Researcher: A lone tryptophan lies among leucines and charged residues in a mostly helical site on FliS, the flagellar secretion chaperone from Clostridia.

The target sequence is: MNNSYRAYMQSQVMTAPKEKLVIMMYDGILRFARGAKEACLRNDIEEANRNLIKAQSIVGELMGSLNFEAGDIAKSLFLLYDYMHRRLIEANVKKDPEIIEEVCGMAAELKEAWQQSLKALKEAPTEADAGG

The starting minibinder is: MSSVFSEEEIIAIARAVEEAVRKLIEDPDNGEAALVLLYHIIKIYLRYFRRRKGERTSEEEEIISFLERLLEELEEYLRERRRR

Co-folded model of the target and the binder:
């Protein structure tokens, strides 16, 4: 009885874990990038610019969040985000939907990578001993 | 088909990945979650490096081969951890 209550409280922890926030930020990049692609196809330059700037801003926030670790894995991830940031700027200058799709692919793959990493972090199989 | 990554970026990425793997292997309490994330990061980089076949230098090819071997070693390591 108290176990299900405690599990509920922990899943409702008020502060979102840093990893869950990262996944939500990838979803934001995807939403704004797709909106920009649609605007490019309709030749709405101002809407495309607005959406791409928002996607670019989210990538910048991801880069800032990585500085906590200052380690080598964070450096490799920073270089990938920096590349995505530069491609979003180029997509906005050229209004090029293919560059937008490239960044969408990277964001989707990174989201999957973080989900797999989080799965490895939280799982702790305790079914090995059923009896004793 | 213009460059996805410059030659200087490829070198910087390879060095960062090599350092990360080396440190994680030396840590007796290594972070399996960090290795999983790094494995996927390397896969992403290799996918984009391989797409640019036409004008790679021999040095870039050596770096790509190194990352391919590293990816295979990480995959085997993670597969063994998943078994036990």
């Amino acid at each position: 009885m108290n176990n299900s209550y405690r599990a509920y409280m922990q899943s409702q922890v008020m502060t979102a874990p840093k990893e869950k926030l990262v996944i939500m930020m990838y979803d934001g990049i995807l939403r704004f990038a797709r909106g920009a692609k649609e605007a490019c196809l309709r030749n709405d330059i101002e809407e495309a610019n607005r959406n791409l700037i928002k996607a670019q801003s989210i990538v910048g926030e991801l880069m800032g969040s990585l500085n906590f670790e200052a380690g080598d894995i964070a450096k490799s991830l920073f270089l990938l985000y920096d590349y995505m940031h530069r491609r979003l700027i180029e997509a906005n200058v050229k209004k090029d939907p293919e560059i937008i799709e490239e960044v969408c692919g990277m964001a989707a793959e990174l989201k999957e990578a973080w989900q797999q990493s989080l799965k490895a972090l939280k799982e702790a199989p305790t079914e090995a001993d059923a009896g004793g | 088909m213009s460059s996805v990554f410059s030659e200087e970026e490829i070198i910087a990425i390879a060095r960062a990945v090599e350092e990360a793997v080396r440190k994680l292997i030396e840590d007796p309490d290594n972070g399996e979650a960090a290795l999983v994330l790094l494995y996927h990061i390397i896969k992403i980089y290799l996918r984009y490096f391989r797409r640019r076949k036409g004008e790679r230098t021999s040095e870039e090819e050596e770096i790509i081969s190194f990352l391919e071997r590293l990816l295979e070693e990480l995959e085997e390591y993670l597969r063994e951890r998943r078994r036990r």

Modeller: Every structure and binding effect here is computed, not measured. Each mutant is compared with the parent sequence, meaning the best design so far.

Researcher: What does I44Y do in the binder's second helix?

Modeller: It is predicted to be severely damaging. Ile44 packs against the target's Leu80, Glu109 and Leu110, whereas the mutant has no reliable pose. The tyrosine ring is probably too large for that space.

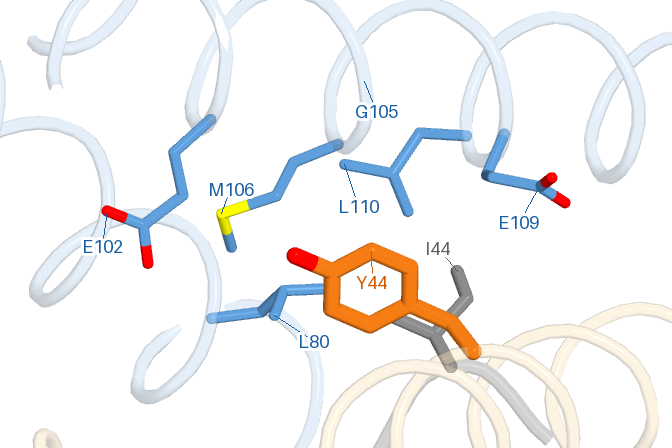
I44Y is shown near Leu80, Glu109 and Leu110, with the old side chain gray, the new one orange and target residues blue. In every panel, a dashed line is a polar contact in that particular model; a bond that most other predictions lack is treated as absent in the text.

Researcher: And V4G, in the N-terminal loop?

Modeller: The modelled interaction gets stronger, making this the parent sequence. Val4 rests on the target's Tyr83, while Gly4 makes backbone hydrogen bonds to Tyr83 and Arg86. Glycine's flexibility may let the loop settle closer.

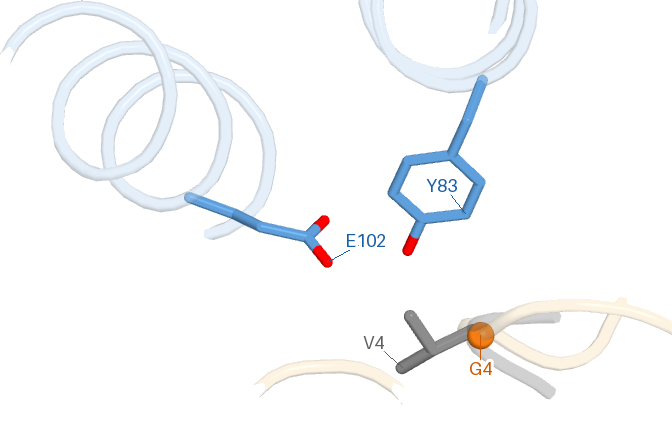
V4G is shown with the target's Tyr83 and Glu102.

Researcher: How does I41N fare in the second helix?

Modeller: It comes out behind in the prediction. Ile41 lies against the target's Leu77, but asparagine only grazes Ser76, Leu77, Leu80 and Leu110. A polar amide seems poorly suited to these leucines.

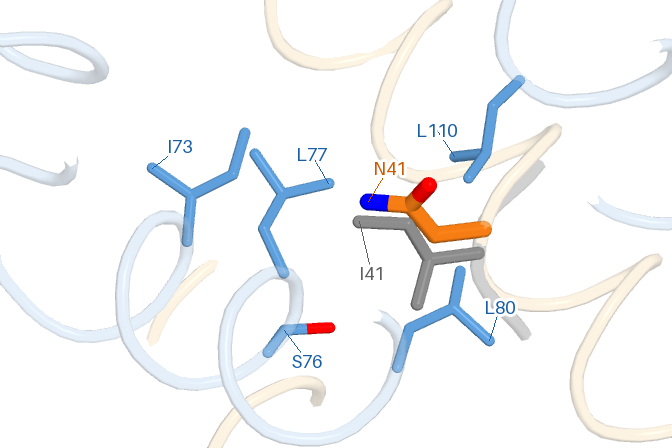
I41N is shown among the target's Ser76, Leu77, Leu80 and Leu110.

Researcher: What about S3D, A16R, E19D and A33L together?

Modeller: They are computed to be highly unfavorable, with no dependable pose. In the parent sequence, Ser3 skims the target's Tyr83 and Arg87, Ala16 meets Lys75 and Ser76, Glu19 touches Asp72, and Ala33 contacts Ser117 and Leu121. Enlarging either alanine could cause crowding, but no substitution is isolated.

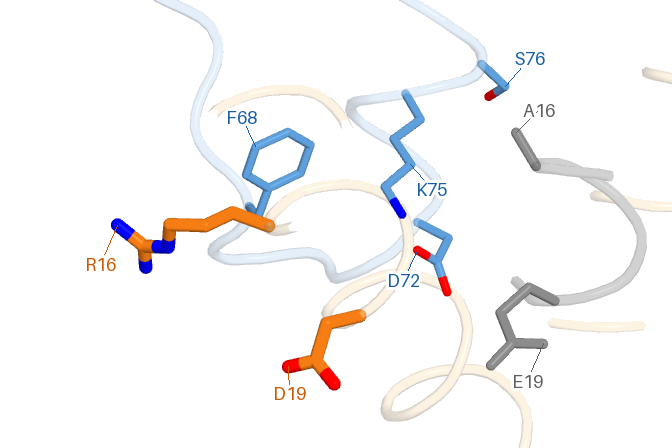
A16R and E19D are laid onto the earlier pose, near the target's Asp72, Lys75 and Ser76.

Researcher: And A33I, H40M, R47Q and R82Y?

Modeller: The modelled interaction gets much weaker, and the pose is uncertain. Ala33 again grows, His40 normally fits against the target's Ala113 and Gln116, and glutamine cannot reproduce Arg47's salt bridge to the target's Glu109. The binder's Arg82 has no steady contact to lose. Blame may be shared.

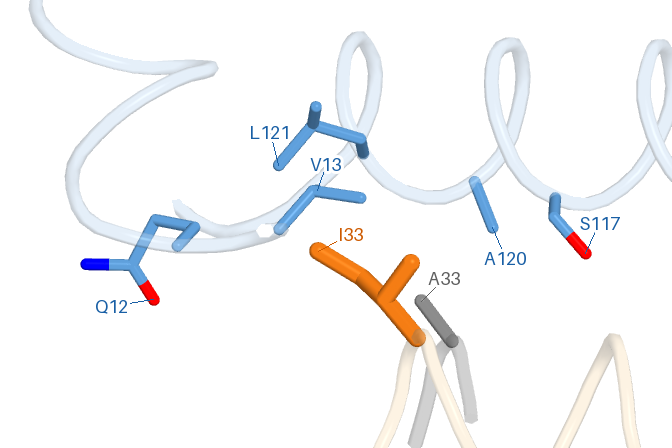
A33I is shown beside the target's Ser117, Ala120 and Leu121.

Researcher: What happens with F5W and E8A?

Modeller: The pair is predicted to be beneficial and is carried forward. Phe5 contacts the target's Tyr83, and the broader Trp5 also reaches Leu80. Position 8, in the first helix, has no steady contact either way. Extra nonpolar packing is plausible, though the two effects cannot be separated.

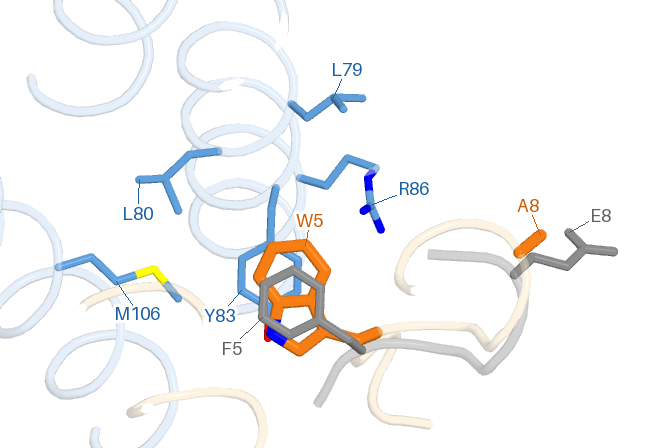
F5W and E8A are shown with the target's Leu80, Tyr83 and Arg86.

Researcher: What of E32A, early in the second helix?

Modeller: The prediction puts it behind. Glu32 leans on the target's Ala120, and alanine loses that contact, presumably because it is too short.

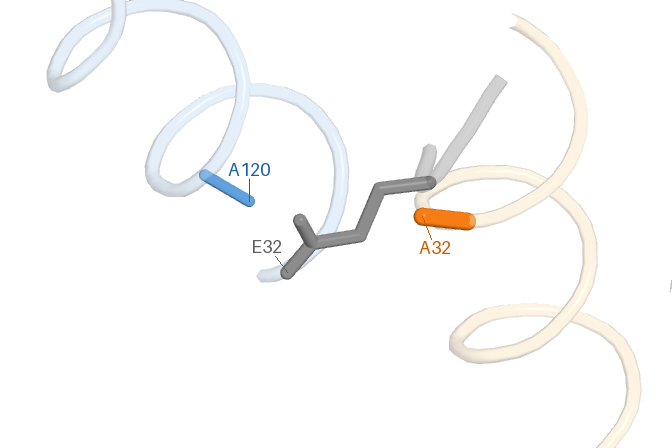
E32A is shown next to the target's Ala120.

Researcher: How about A16P with D27I?

Modeller: This mutant is predicted to be strongly deleterious. Pro16 keeps alanine's contact with the target's Lys75, while Ile27, in a loop, loses aspartate's contact with the target's Tyr5. Proline may distort the first helix, but either substitution could be responsible.

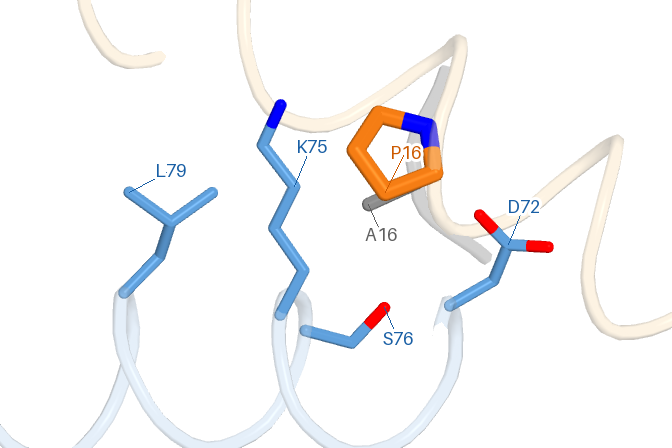
A16P is shown near the target's Lys75, Ser76 and Leu79.

Researcher: And H40I?

Modeller: The modelled interaction weakens sharply. Isoleucine keeps histidine's contact with the target's Ala113 but not Gln116. The binder's Val36 also loses Ser117, although its Lys23 gains packing on Asp72. A flat, polar ring may suit this partly polar spot better.

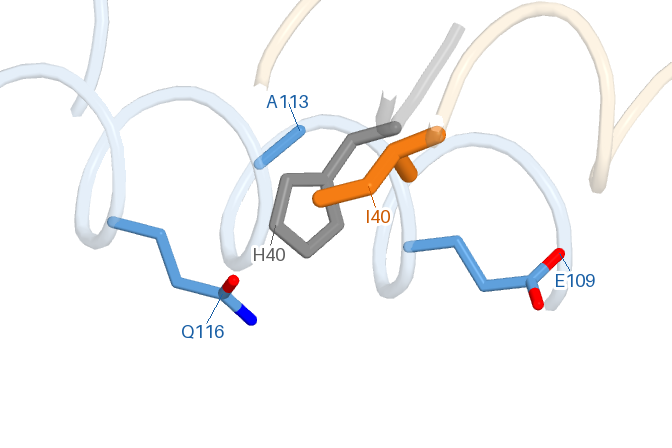
H40I is shown with the target's Glu109, Ala113 and Gln116.

Researcher: What does A34D do in that same helix?

Modeller: It comes out ahead in the prediction and joins the parent sequence. Alanine scarcely reaches the target's Ile73, whereas aspartate packs against it. The binder's Lys23 and Leu24 replace Glu19 and Ala20 against the target's Asp72, and Gly4's bond to Arg86 reappears. Easing the repulsion between Glu19 and Asp72 may help.

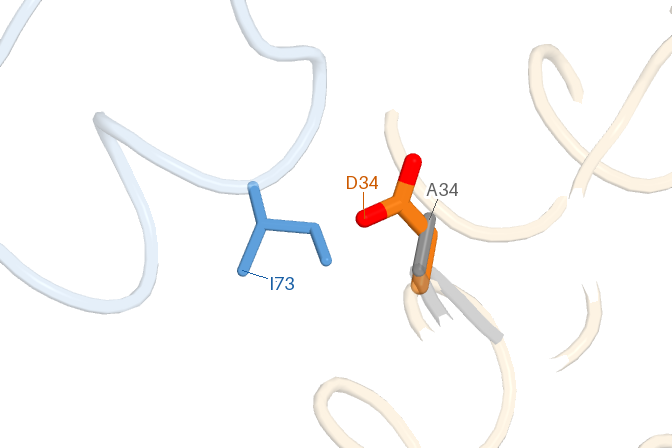
A34D is shown beside the target's Ile73.

Researcher: What about S2E, S3F, I44M and Y45Q?

Modeller: Together they are computed to be very unfavorable, leaving no trustworthy pose. The serines only brush the target, but Ile44 sits among its leucines, and Tyr45 packs on Leu80 and hydrogen-bonds to the backbone of Ser76 and Leu80. Disturbing those central neighbors is a likely cause.

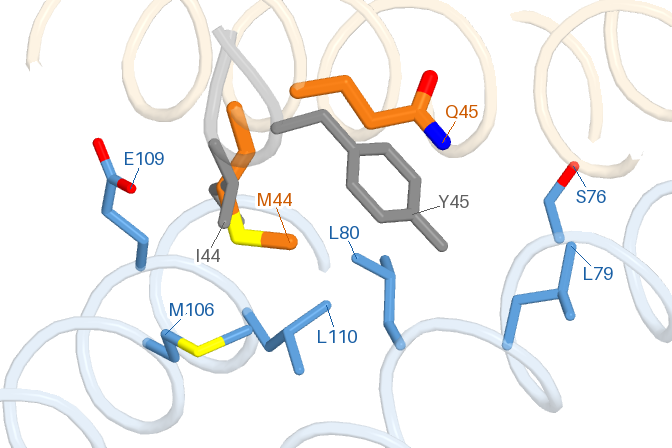
I44M and Y45Q are shown with the target's Ser76, Leu80, Glu109 and Leu110.

Researcher: And L24Y, D29E, D34E and Y48F?

Modeller: They fall far behind in the prediction, and the pose shifts. Tyr24 and Glu34 lose their predecessors' packing on the target's Ile73, and Glu29 adds little. Phe48 still touches the target's Glu102 and Met106 but lacks tyrosine's hydrogen bonds to the Met106 backbone and Glu109. The binder's Glu19 also returns beside Asp72. No single cause stands out.

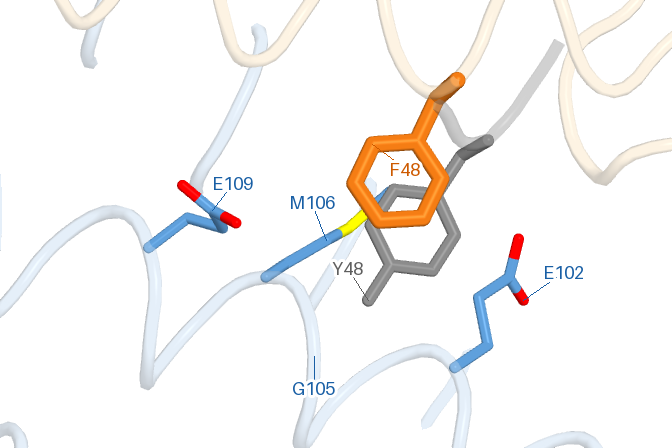
Y48F is shown near the target's Glu102, Met106 and Glu109.

Researcher: How do E9Y, A12M, I13L and I44L fare?

Modeller: The set is predicted to be heavily damaging, with no convincing pose. Tyrosine cannot keep Glu9's salt bridge to the target's Arg86. Positions 12 and 13 change shape beside Leu79, as does 44 beside Leu80 and Leu110. Any of these could contribute.

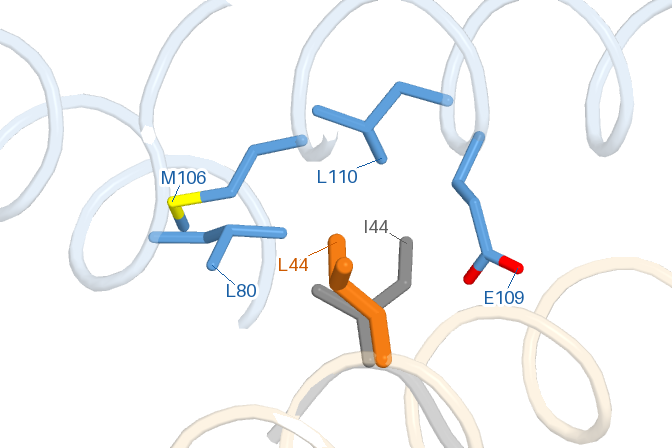
I44L is shown among the target's Leu80, Met106, Glu109 and Leu110.

Researcher: What about S2P, S3G, I13V and Y48S?

Modeller: The combination is predicted to be advantageous and becomes the parent sequence. Pro2 has no steady contact, but Gly3 makes backbone hydrogen bonds to the target's Arg86 and Arg87, which serine hardly engages. Val13 stays on Leu79. Ser48 gives up tyrosine's packing and hydrogen bonds, so those appear dispensable here. The loop's new bonds may compensate, though the credit cannot be divided.

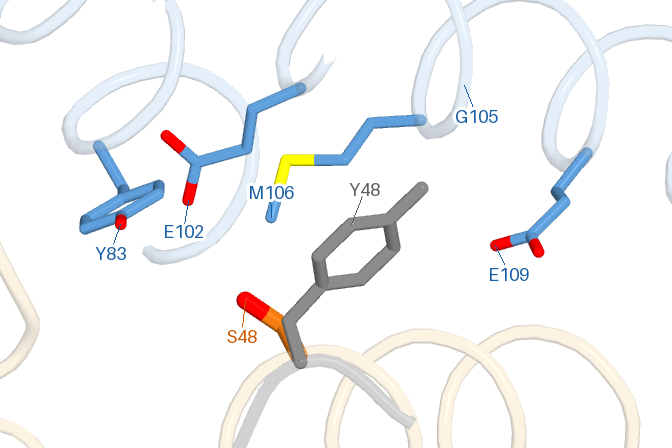
Y48S is shown with the target's Tyr83, Glu102, Met106 and Glu109.

Researcher: And A12E with I44V?

Modeller: The prediction is neutral, so the parent sequence stays. Glu12 packs on the target's Leu79, which alanine only skims, and Val44 retains Leu80, Glu109 and Leu110. Valine branches near the backbone as isoleucine does, which may preserve the fit.

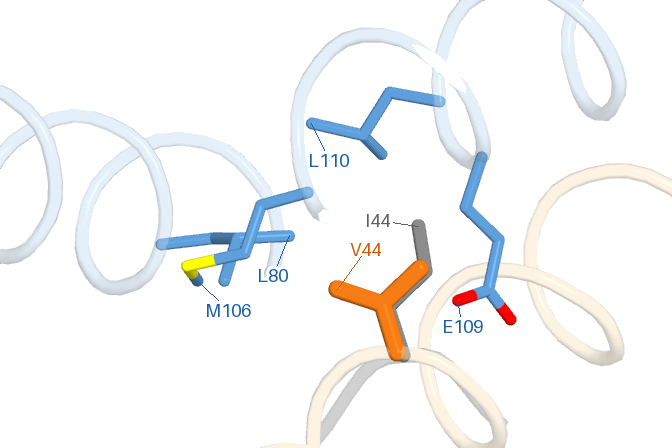
I44V is shown against the target's Leu80, Glu109 and Leu110.

Researcher: What does A16V do?

Modeller: It is predicted to be tolerated, without a clear gain, and is not kept. Valine extends alanine's contact with the target's Lys75 to Ser76 and Leu79. The binder's Lys23 gains a salt bridge to Asp72, but Glu19 approaches that like charge and Leu24 loses its packing. These effects may cancel.

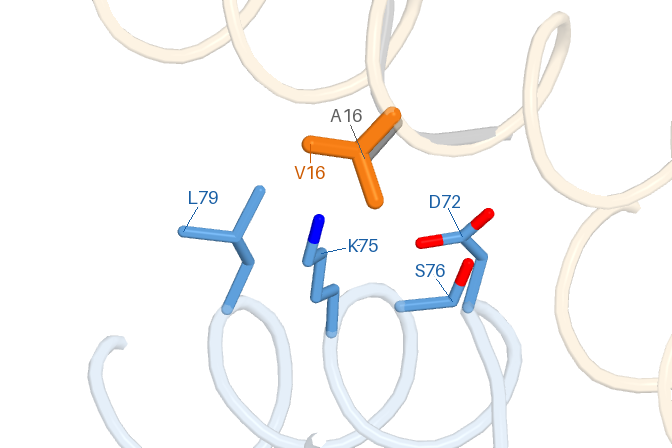
A16V is shown near the target's Lys75, Ser76 and Leu79.

Researcher: Which design is best overall?

Modeller: The one carrying S2P, S3G, V4G, F5W, E8A, I13V, A34D and Y48S. It comes out far ahead of the start in the prediction, with a confidently modelled interface.

Its sequence is: MPGGWSEAEIIAVARAVEEAVRKLIEDPDNGEADLVLLYHIIKIYLRSFRRRKGERTSEEEEIISFLERLLEELEEYLRERRRR

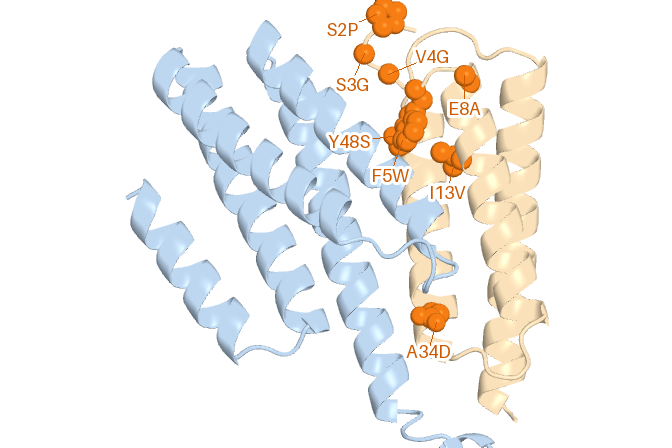
The final complex shows the target in pale blue, the binder in pale orange and side chains differing from the start as orange spheres.

Researcher: So what does this target want from a binder?

Modeller: The predictions favor a helix laying nonpolar side chains on the target's Ile73, Leu77, Leu80, Leu110 and Trp114. The binder supplies Leu37, Leu38, Ile41, and isoleucine or valine at 44, supported by Tyr45. Along that helix they favor Glu32, Asp34 and His40, and the best design keeps a small Ala33.

By the target's Tyr83, Arg86 and Arg87, they favor a glycine-rich loop offering backbone hydrogen bonds, followed by an aromatic residue at 5. The salt bridges from the binder's Glu9 to Arg86 and Arg47 to Glu109 persist, though neither is tested alone.

The predictions argue against a bulky ring at 44, a polar amide at 41, isoleucine at 40 and trimming Glu32. Less certainly, they discourage large residues at 33, proline in the first helix and bringing Glu19 close to the target's Asp72.